Q: The target is a transcriptional regulator from Burkholderiaceae: MNRTIRYKGYEVAPAAARLPNGLFAANLTIEKASGGPSSHAVSFDAIDFFFEEEHALAYASRWGRLWVDTHA

The starting antibody Fv, numbered sequentially along its heavy (HC) and light (LC) chains, is: VH: QVQLVQSGAEVKKPGASVKVSCKASGYTLSDYLTHWVRQAPGQGLEWMGYIDPYLDLIKYNEKFKGKATMTSDTSASTAYMELSSLRSDDTAVYYCARSQPLKPALDYWGQGTTVTVSS VL: DIVMTQSPSTLSASVGDRVTITCKASQSVYRNLAWYQQKPGKAPKLLISDASKLQSGVPSRFSGSGSGTEFTLTISSLQPDDFATYFCQQYWGITRTFGQGTKLEIK

Computed backbone of the complex, before any changes:
Amino acid sequence: MNRTIRYKGYEVAPAAARLPNGLFAANLTIEKASGGPSSHAVSFDAIDFFFEEEHALAYASRWGRLWVDTHA
Amino acid sequence: QVQLVQSGAEVKKPGASVKVSCKASGYTLSDYLTHWVRQAPGQGLEWMGYIDPYLDLIKYNEKFKGKATMTSDTSASTAYMELSSLRSDDTAVYYCARSQPLKPALDYWGQGTTVTVSS
Amino acid sequence: DIVMTQSPSTLSASVGDRVTITCKASQSVYRNLAWYQQKPGKAPKLLISDASKLQSGVPSRFSGSGSGTEFTLTISSLQPDDFATYFCQQYWGITRTFGQGTKLEIK
């Protein structure tokens, strides 16, 4: 299922990367949802680590929206 | 004018509890993580955990589970840490500090609260 | 837990000296490392994040480098205000840990 959300003209794509030790790394990509070729993405890898996938996704999603609110 | 102001020094007897407050100003408490860090006399720094008030998520250093309880009151812009069953080796300065969730370094710190446990 | 070991534990230096403090991690922390300055009776102050990113308002004589398991903090020309204790801190994995500190003293 696609977890990417559109928020205030940006595409916010949270992800949870499963590690060999069973933890989940919270990852995030944010891209301005423009029609132009000059769109750029910002990526945040391994922001924090969680025992549960849903915690990693919620963390990345919430803080991705805050990034948009403070950089738009 | 980001600022974290902590409650005053406490002197306690073994077995008691203490609740330290950390009042945030210049930012919205629920937009940031609030961490707690302790420093025993003459010692280095020890991370105790953080609270995320928006997600109601608390991450403890395992060493302090059962000893420390972290809470927040976003309407009062205040984070709290309660230490229970105090022992003399809980004597330390306790700091609150914040981080941006996507930039995890501790960018602003409270002034510290000295907790002294003696019989 | 990831153990952070600083060297030296104490460093004596003069104003104008170039000083380097080393922090070694027991396993890779990638670039998830910060440096803090602490003066007696005061809270720590953030200097460097993500191994090399200078915090706003910190003088440019401070710099950080390294990745993986070995990191350095460099002060290119020591000033009187720089005599303090310095801590590294990793934020990889669940538990954050600090180095034991390096006390920088006037010679």
């Amino acid at each position: 299922m696609n977890r990417t959300i559109r928020y205030k003209g940006y595409e916010v794509a949270p992800a949870a990367a499963r590690l060999p030790n069973g933890l989940f790394a919270a990852n995030l990509t944010i891209e301005k949802a423009s029609g132009g070729p000059s769109s750029h993405a910002v990526s945040f890898d391994a922001i924090d680590f969680f025992f549960e996938e849903e915690h990693a996704l919620a963390y990345a999603s919430r803080w991705g929206r805050l990034w948009v609110d403070t950089h738009a | 004018q980001v600022q974290l102001v902590q409650s005053g020094a406490e002197v306690k007897k073994p077995g008691a509890s203490v609740k330290v407050s950390c009042k945030a100003s210049g930012y919205t408490l629920s937009d940031y993580l609030t961490h707690w860090v302790r420093q025993a006399p003459g010692q280095g720094l020890e991370w105790m955990g953080y609270i995320d008030p928006y997600l109601d998520l608390i991450k403890y250093n395992e060493k302090f589970k059962g000893k420390a309880t972290m809470t927040s009151d976003t309407s009062a812009s205040t984070a709290y840490m309660e230490l229970s069953s105090l022992r003399s080796d809980d004597t330390a300065v306790y700091y609150c500090a914040r981080s941006q969730p996507l930039k995890p370094a501790l960018d602003y710190w409270g002034q510290g609260t000295t907790v002294t446990v003696s019989s | 837990d990831i153990v952070m070991t600083q060297s030296p534990s104490t460093l004596s230096a003069s104003v104008g000296d170039r000083v380097t403090i080393t922090c070694k991690a027991s396993q890779s922390v990638y670039r998830n490392l910060a440096w803090y300055q602490q003066k007696p009776g005061k809270a720590p102050k953030l200097l460097i994040s993500d191994a090399s990113k200078l915090q706003s308002g910190v003088p440019s004589r401070f710099s950080g480098s390294g990745s993986g398991t070995e990191f350095t903090l460099t002060i290119s020309s020591l000033q009187p205000d720089d005599f303090a204790t310095y801590f590294c801190q990793q934020y990889w994995g669940i538990t954050r840990t600090f180095g034991q500190g390096t006390k920088l003293e006037i010679k």

A: Every structure and outcome here is a computed prediction, with nothing measured in a lab.

Q: What happens to binding if we go with HC Tyr54Glu, LC Trp92Phe and LC Arg96Tyr?

A: Predicted binding gets much weaker. Originally, HC Tyr54 rests against target Arg62, LC Trp92 covers target Ala46 and Phe49, and LC Arg96 forms a salt bridge with target Asp48. The variant cannot be placed reliably. Losing the charge pair may matter, but no change is isolated.

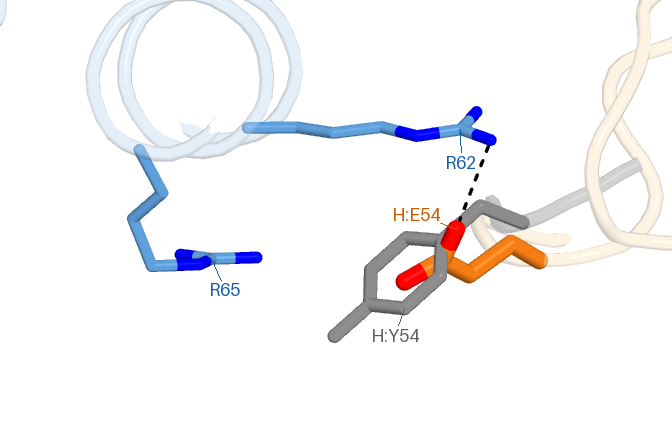
HC Tyr54Glu, with the old side chain gray, the new one orange, and target Arg62 and Arg65 blue. These views use one predicted model apiece and draw its polar contacts as dashes; the description keeps to bonds found in a majority of the models.

Q: Where does HC Tyr32Trp with Pro101Glu and Pro104Met stand relative to the baseline?

A: Far behind in the prediction, with no dependable placement. HC Tyr32 and Pro104 only graze the target, but HC Pro101 lies against target Tyr59 and Trp63, its backbone hydrogen-bonded to the former. Charged glutamate plausibly suits those rings poorly.

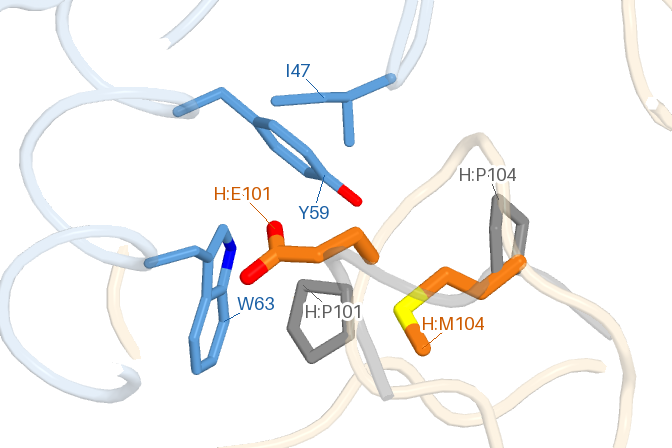
HC Pro101Glu and Pro104Met, overlaid on the earlier pose, with target Ile47, Tyr59 and Trp63.

Q: How does HC Asp52Leu look for binding?

A: Poor; modelled binding deteriorates. The aspartate touches and hydrogen-bonds to target Trp63. Leucine meets target Tyr59 instead, while HC Leu55 loses contact with that ring. Leucine's side chain cannot hydrogen-bond, which suggests that polar pairing is worth more here than added hydrocarbon.

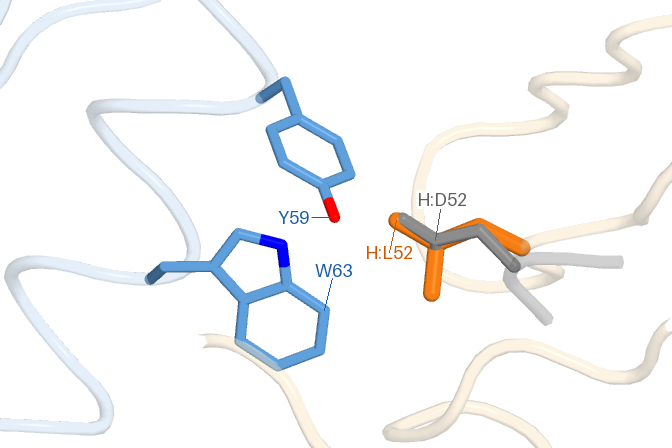
HC Asp52Leu with target Tyr59 and Trp63.

Q: What do HC Asp52Asn, HC Leu55Phe and LC Ile94Val do to the strength of the complex?

A: They are predicted to weaken it greatly. Besides the hydrogen-bonding HC Asp52, they replace HC Leu55, against target Tyr59 and Arg62, and LC Ile94, against target Leu23 and Phe49. The new arrangement is too uncertain to show which matters.

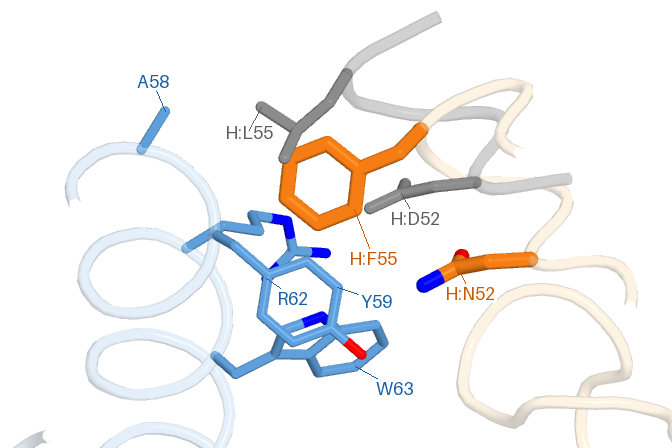
HC Leu55Phe and Asp52Asn with target Ala58, Tyr59, Arg62 and Trp63.

Q: Will HC Tyr32Leu, Leu57Thr and Pro101Val let the binder engage the target more strongly?

A: No, far less strongly by prediction, and no clear binding mode emerges. HC Leu57 normally leans on target Phe50, which the smaller, more polar threonine may cover poorly. The other changes, both near target Trp63, cannot be judged separately.

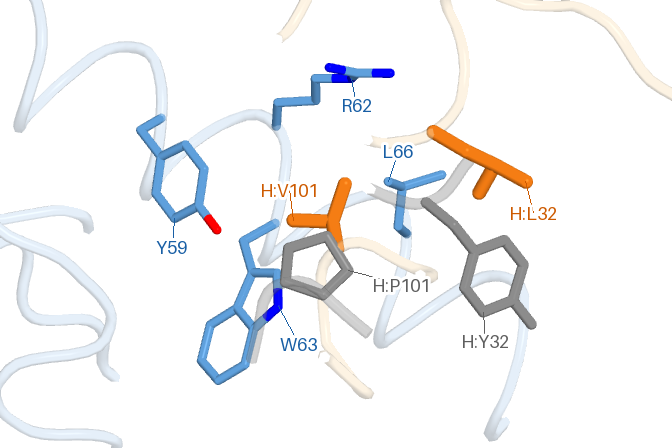
HC Pro101Val and Tyr32Leu with target Tyr59, Arg62, Trp63 and Leu66.

Q: Rate HC Asp31Gln with Leu33Tyr and Pro101Leu: helps, hurts, or neutral?

A: Hurts predicted binding. HC Gln31 gives up the aspartate's salt bridge to target Arg62, while HC Tyr33 keeps contact with target Tyr59. HC Leu101 settles against target Arg62 and Leu66, its backbone hydrogen bond moving from target Tyr59 to Trp63. HC Asp52 trades target Trp63 for a salt bridge with Arg62. The gains apparently fail to cover the losses.

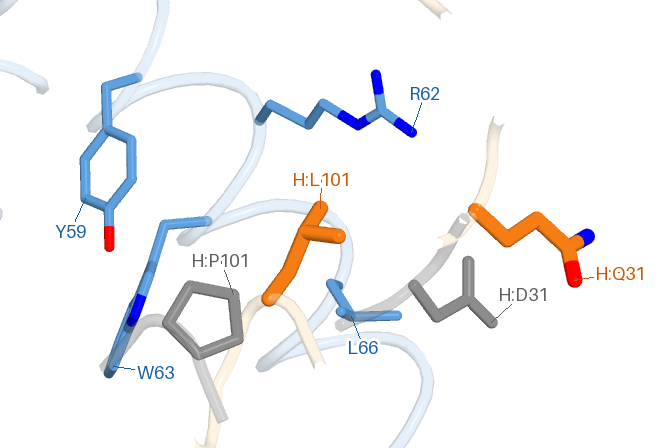
HC Pro101Leu and Asp31Gln with target Tyr59, Arg62, Trp63 and Leu66.

Q: What happens with HC Tyr50Arg, Asp52Trp and Leu102Trp?

A: Computed binding gets much weaker, leaving no trustworthy geometry. In the baseline, HC Tyr50 and Asp52 hydrogen-bond to target Asp48 and Trp63, respectively, and HC Leu102 nestles among target Leu28, Phe44, Ile47, Trp63 and Trp67. The bulky replacements may break those bonds and overfill that hydrophobic pocket.

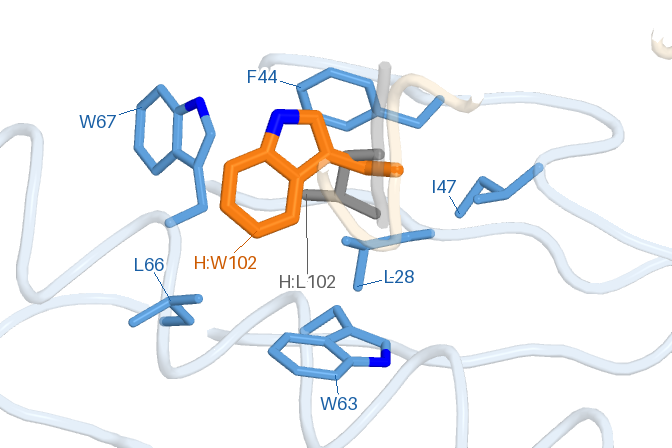
HC Leu102Trp, overlaid on the earlier pose, with target Leu28, Phe44, Ile47, Trp63, Leu66 and Trp67.

Q: Where do HC Ser30Gly, HC Tyr54Gln and LC Gly93Asp leave the design?

A: Far behind the baseline, as modelled, and without a settled position. The ring against target Arg62 is gone, and HC Ser30 had only glancing contacts. LC Gly93 sits near target Asp48, so an aspartate there might be repelled.

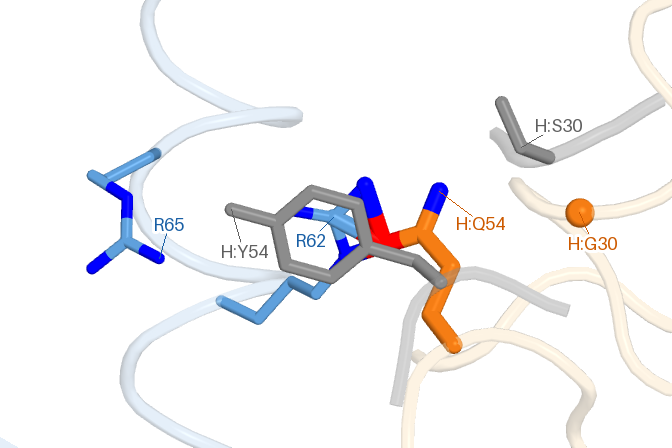
HC Tyr54Gln and Ser30Gly with target Arg62 and Arg65.

Q: How does HC Ser30Thr look?

A: Unremarkable, with predicted binding roughly unchanged. Both residues merely brush target Arg62 and Trp63, so the extra methyl group seems to have little to do. The baseline keeps serine.

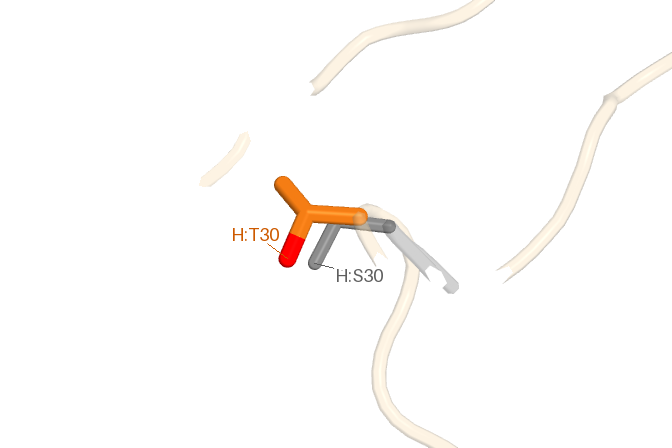
HC Ser30Thr, with no target residue near enough to draw.

Q: What does HC Pro104Ala do to the strength of the complex?

A: Nothing notable in the prediction. Proline skims target Ile47, and alanine makes no consistent contact, suggesting that this position contributes little. The starting design remains the baseline.

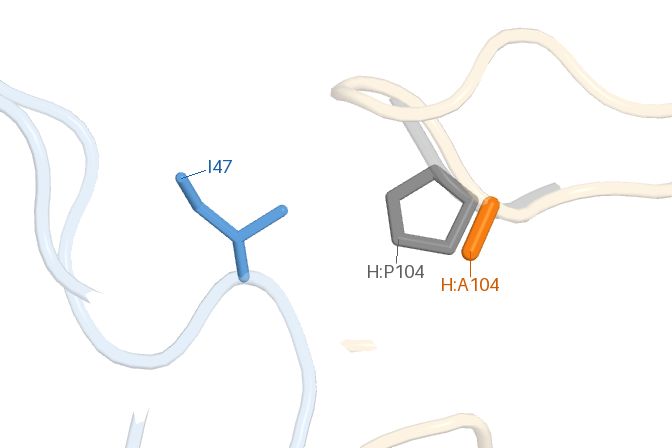
HC Pro104Ala with target Ile47.

Q: Will LC Ile94Tyr let the binder engage more strongly?

A: Yes, predicted binding is stronger. Tyrosine keeps isoleucine's contacts with target Leu23 and Phe49 and also reaches target Phe51, although HC Pro101 stops resting against target Tyr59. The larger aromatic side chain probably covers this phenylalanine-rich surface more fully. The change joins the baseline.

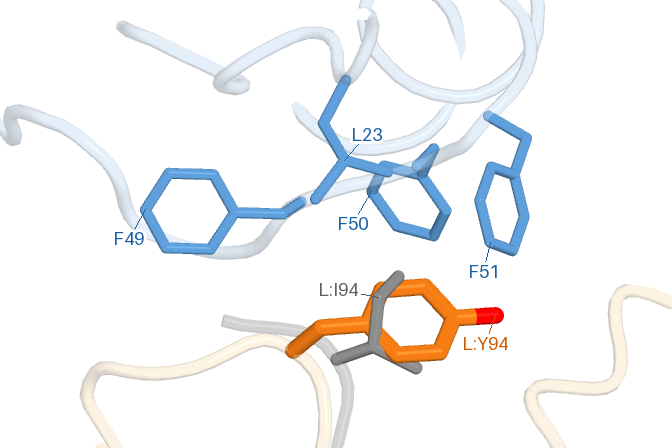
LC Ile94Tyr with target Leu23, Phe49, Phe50 and Phe51.

Q: Rate HC Tyr50Thr with HC Leu57Gly and LC Trp92Leu: helps, hurts, or neutral?

A: Hurts badly, by prediction, and the complex has no reliable arrangement. Each side chain shrinks: HC Tyr50 had hydrogen-bonded to target Asp48, HC Leu57 had met target Phe50 and His55, and LC Trp92 had covered target Ala46 and Phe49. The replacements may fall short of those partners.

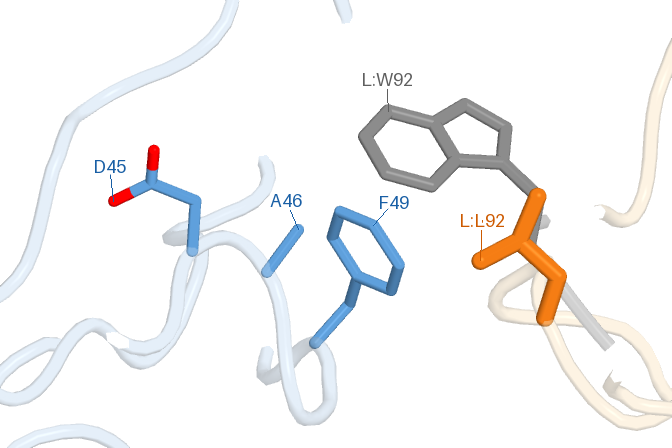
LC Trp92Leu with target Asp45, Ala46 and Phe49.

Q: What happens if we go with HC Tyr54Trp, HC Leu57Ser and LC Arg96Lys?

A: Binding is expected to get much weaker, and the new contacts are unresolved. Serine offers target Phe50 less hydrophobic surface, tryptophan adds bulk beside target Arg62, and lysine, though still positive, may not reproduce arginine's pairing with target Asp48. Any of these could contribute.

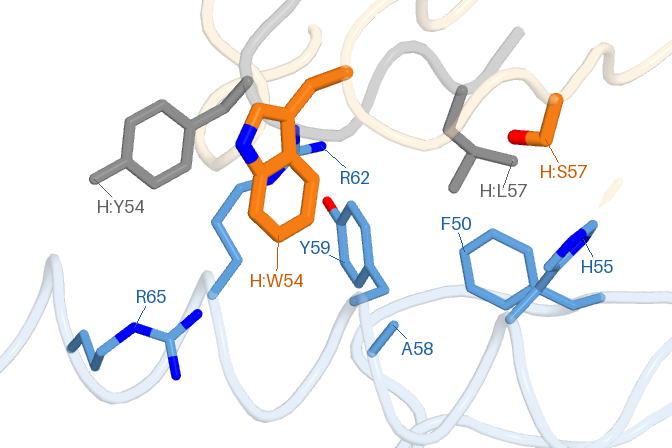
HC Tyr54Trp and Leu57Ser with target Phe50, His55, Ala58, Tyr59, Arg62 and Arg65.

Q: Where does HC Asp31Val with Lys59Asn and Leu102Ile stand?

A: Far behind the baseline in predicted binding. HC Lys59 had a salt bridge to target Asp48 and a hydrogen bond to the backbone of target Phe49; the shorter, neutral asparagine scarcely reaches either. HC Ile102 keeps target Trp67 but loses Ile47 and Trp63, perhaps because it branches differently, and HC Val31 loses target Leu66. The blame cannot be divided.

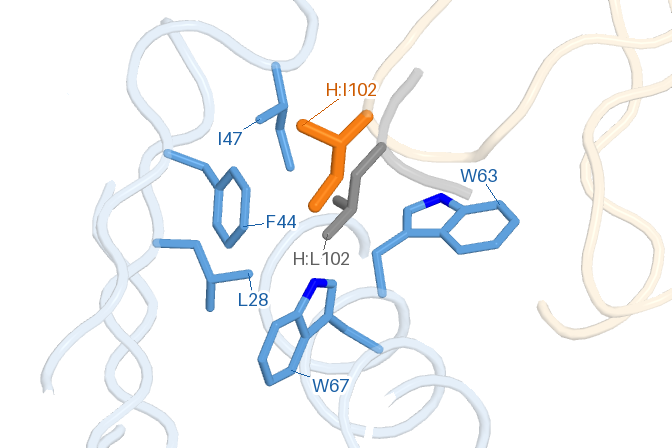
HC Leu102Ile with target Leu28, Phe44, Ile47, Trp63 and Trp67.

Q: How do HC Tyr32Phe, HC Leu33Tyr and LC Trp92Tyr look for binding?

A: Promising: modelled binding improves, and all three enter the baseline. Their own contacts do not explain why. HC Phe32 grazes target Arg62 instead of Trp63, HC Tyr33 keeps target Tyr59 but loses Trp63, and LC Tyr92 keeps target Phe49 but loses Ala46. HC Leu55 also parts from target Tyr59.

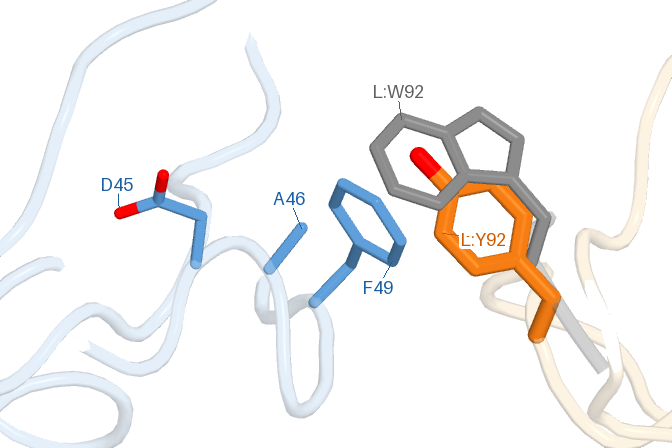
LC Trp92Tyr with target Asp45, Ala46 and Phe49.

Q: What do HC Ser30Thr, HC Tyr33Leu and LC Tyr94Ile do to the complex?

A: They weaken it sharply in the prediction. LC Ile94 loses target Phe49, while HC Leu33 still meets target Tyr59. This baseline holds target Arg62 through a backbone hydrogen bond from HC Ser30 and a salt bridge from HC Asp52; both vanish, though HC Asp31 pairs with it instead. Round eleven makes removing LC Tyr94 a likely contributor.

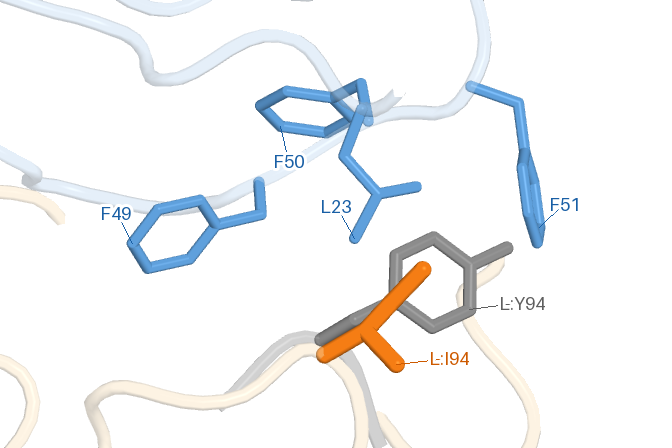
LC Tyr94Ile with target Leu23, Phe49, Phe50 and Phe51.

Q: Will HC Tyr33Leu, HC Pro101Val and LC Tyr92Trp let the binder engage more strongly?

A: Yes, more strongly as computed, and all three are carried forward. HC Pro101 had touched target Leu66 and made a backbone hydrogen bond to target Trp63. Valine drops that bond but lies against target Tyr59, Trp63 and Leu66. LC Trp92 regains target Ala46, and HC Leu55 regains target Tyr59, which HC Leu33 hardly reaches. Broader hydrophobic contact may explain the combined gain.

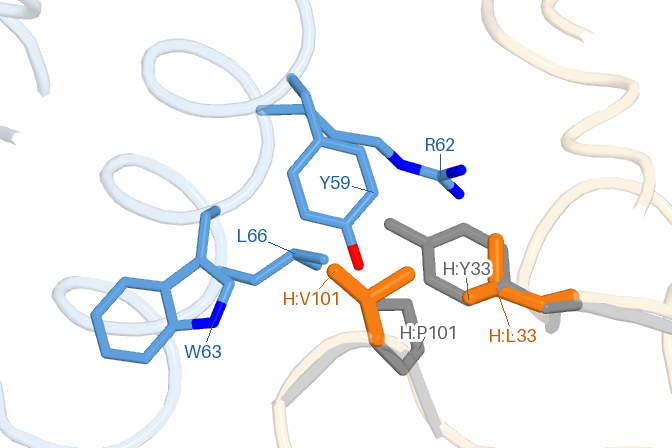
HC Pro101Val and Tyr33Leu with target Tyr59, Arg62, Trp63 and Leu66.

Q: Rate HC Leu33Trp with Lys59Ile and Leu102Met: helps, hurts, or neutral?

A: Hurts predicted binding severely, with no credible placement. Isoleucine cannot replace lysine's salt bridge to target Asp48. Methionine may fit less well than leucine against target Trp63, Leu66 and Trp67, and tryptophan could crowd target Tyr59.

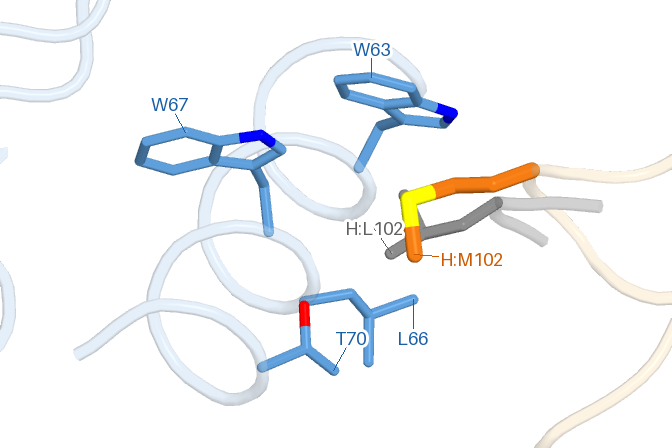
HC Leu102Met with target Trp63, Leu66, Trp67 and Thr70.

Q: Which design ranks best overall?

A: The one from round seventeen, predicted to bind far better than the start: VH: QVQLVQSGAEVKKPGASVKVSCKASGYTLSDFLTHWVRQAPGQGLEWMGYIDPYLDLIKYNEKFKGKATMTSDTSASTAYMELSSLRSDDTAVYYCARSQVLKPALDYWGQGTTVTVSS VL: DIVMTQSPSTLSASVGDRVTITCKASQSVYRNLAWYQQKPGKAPKLLISDASKLQSGVPSRFSGSGSGTEFTLTISSLQPDDFATYFCQQYWGYTRTFGQGTKLEIK

Its net changes are HC Tyr32Phe, HC Pro101Val and LC Ile94Tyr, of which only the last is assessed alone.

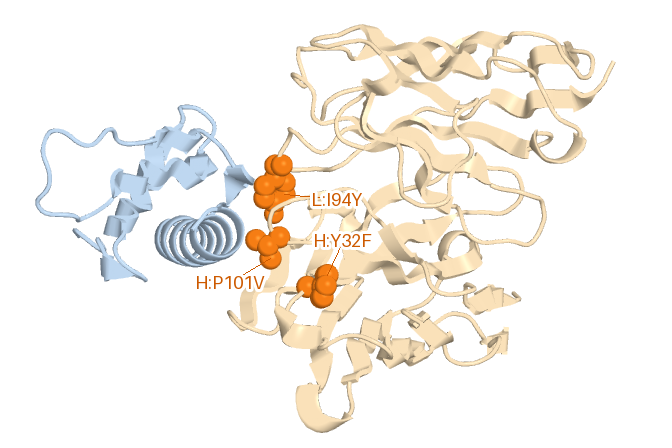
The whole final complex, with the target pale blue, the binder pale orange, and side chains that differ from the start as orange spheres.

Q: What does this target want from a binder?

A: The predictions favor covering two hydrophobic surfaces and pairing the charges beside them. Around the target's strands, that means aromatic residues: LC Tyr94 over target Leu23, Phe49, Phe50 and Phe51, and LC Trp92 against target Ala46 and Phe49. Along the target's helix, it means aliphatic ones: HC Val101 and Leu102 across target Tyr59, Trp63, Leu66 and Trp67, with HC Leu55 and Leu57 extending the contact toward target His55 and Phe50.

They also favor surrounding target Asp48 with positive HC Lys59 and LC Arg96 and hydrogen-bonding HC Tyr50, and meeting target Arg62 with acidic HC Asp52, aromatic HC Tyr54 and the backbone of HC Ser30.

They disfavor leucine in place of HC Asp52. Shrinking HC Leu57, removing the charge of HC Lys59, and replacing HC Tyr50, HC Tyr54, HC Leu102 or LC Arg96 also look best avoided, though that evidence comes only from combined changes.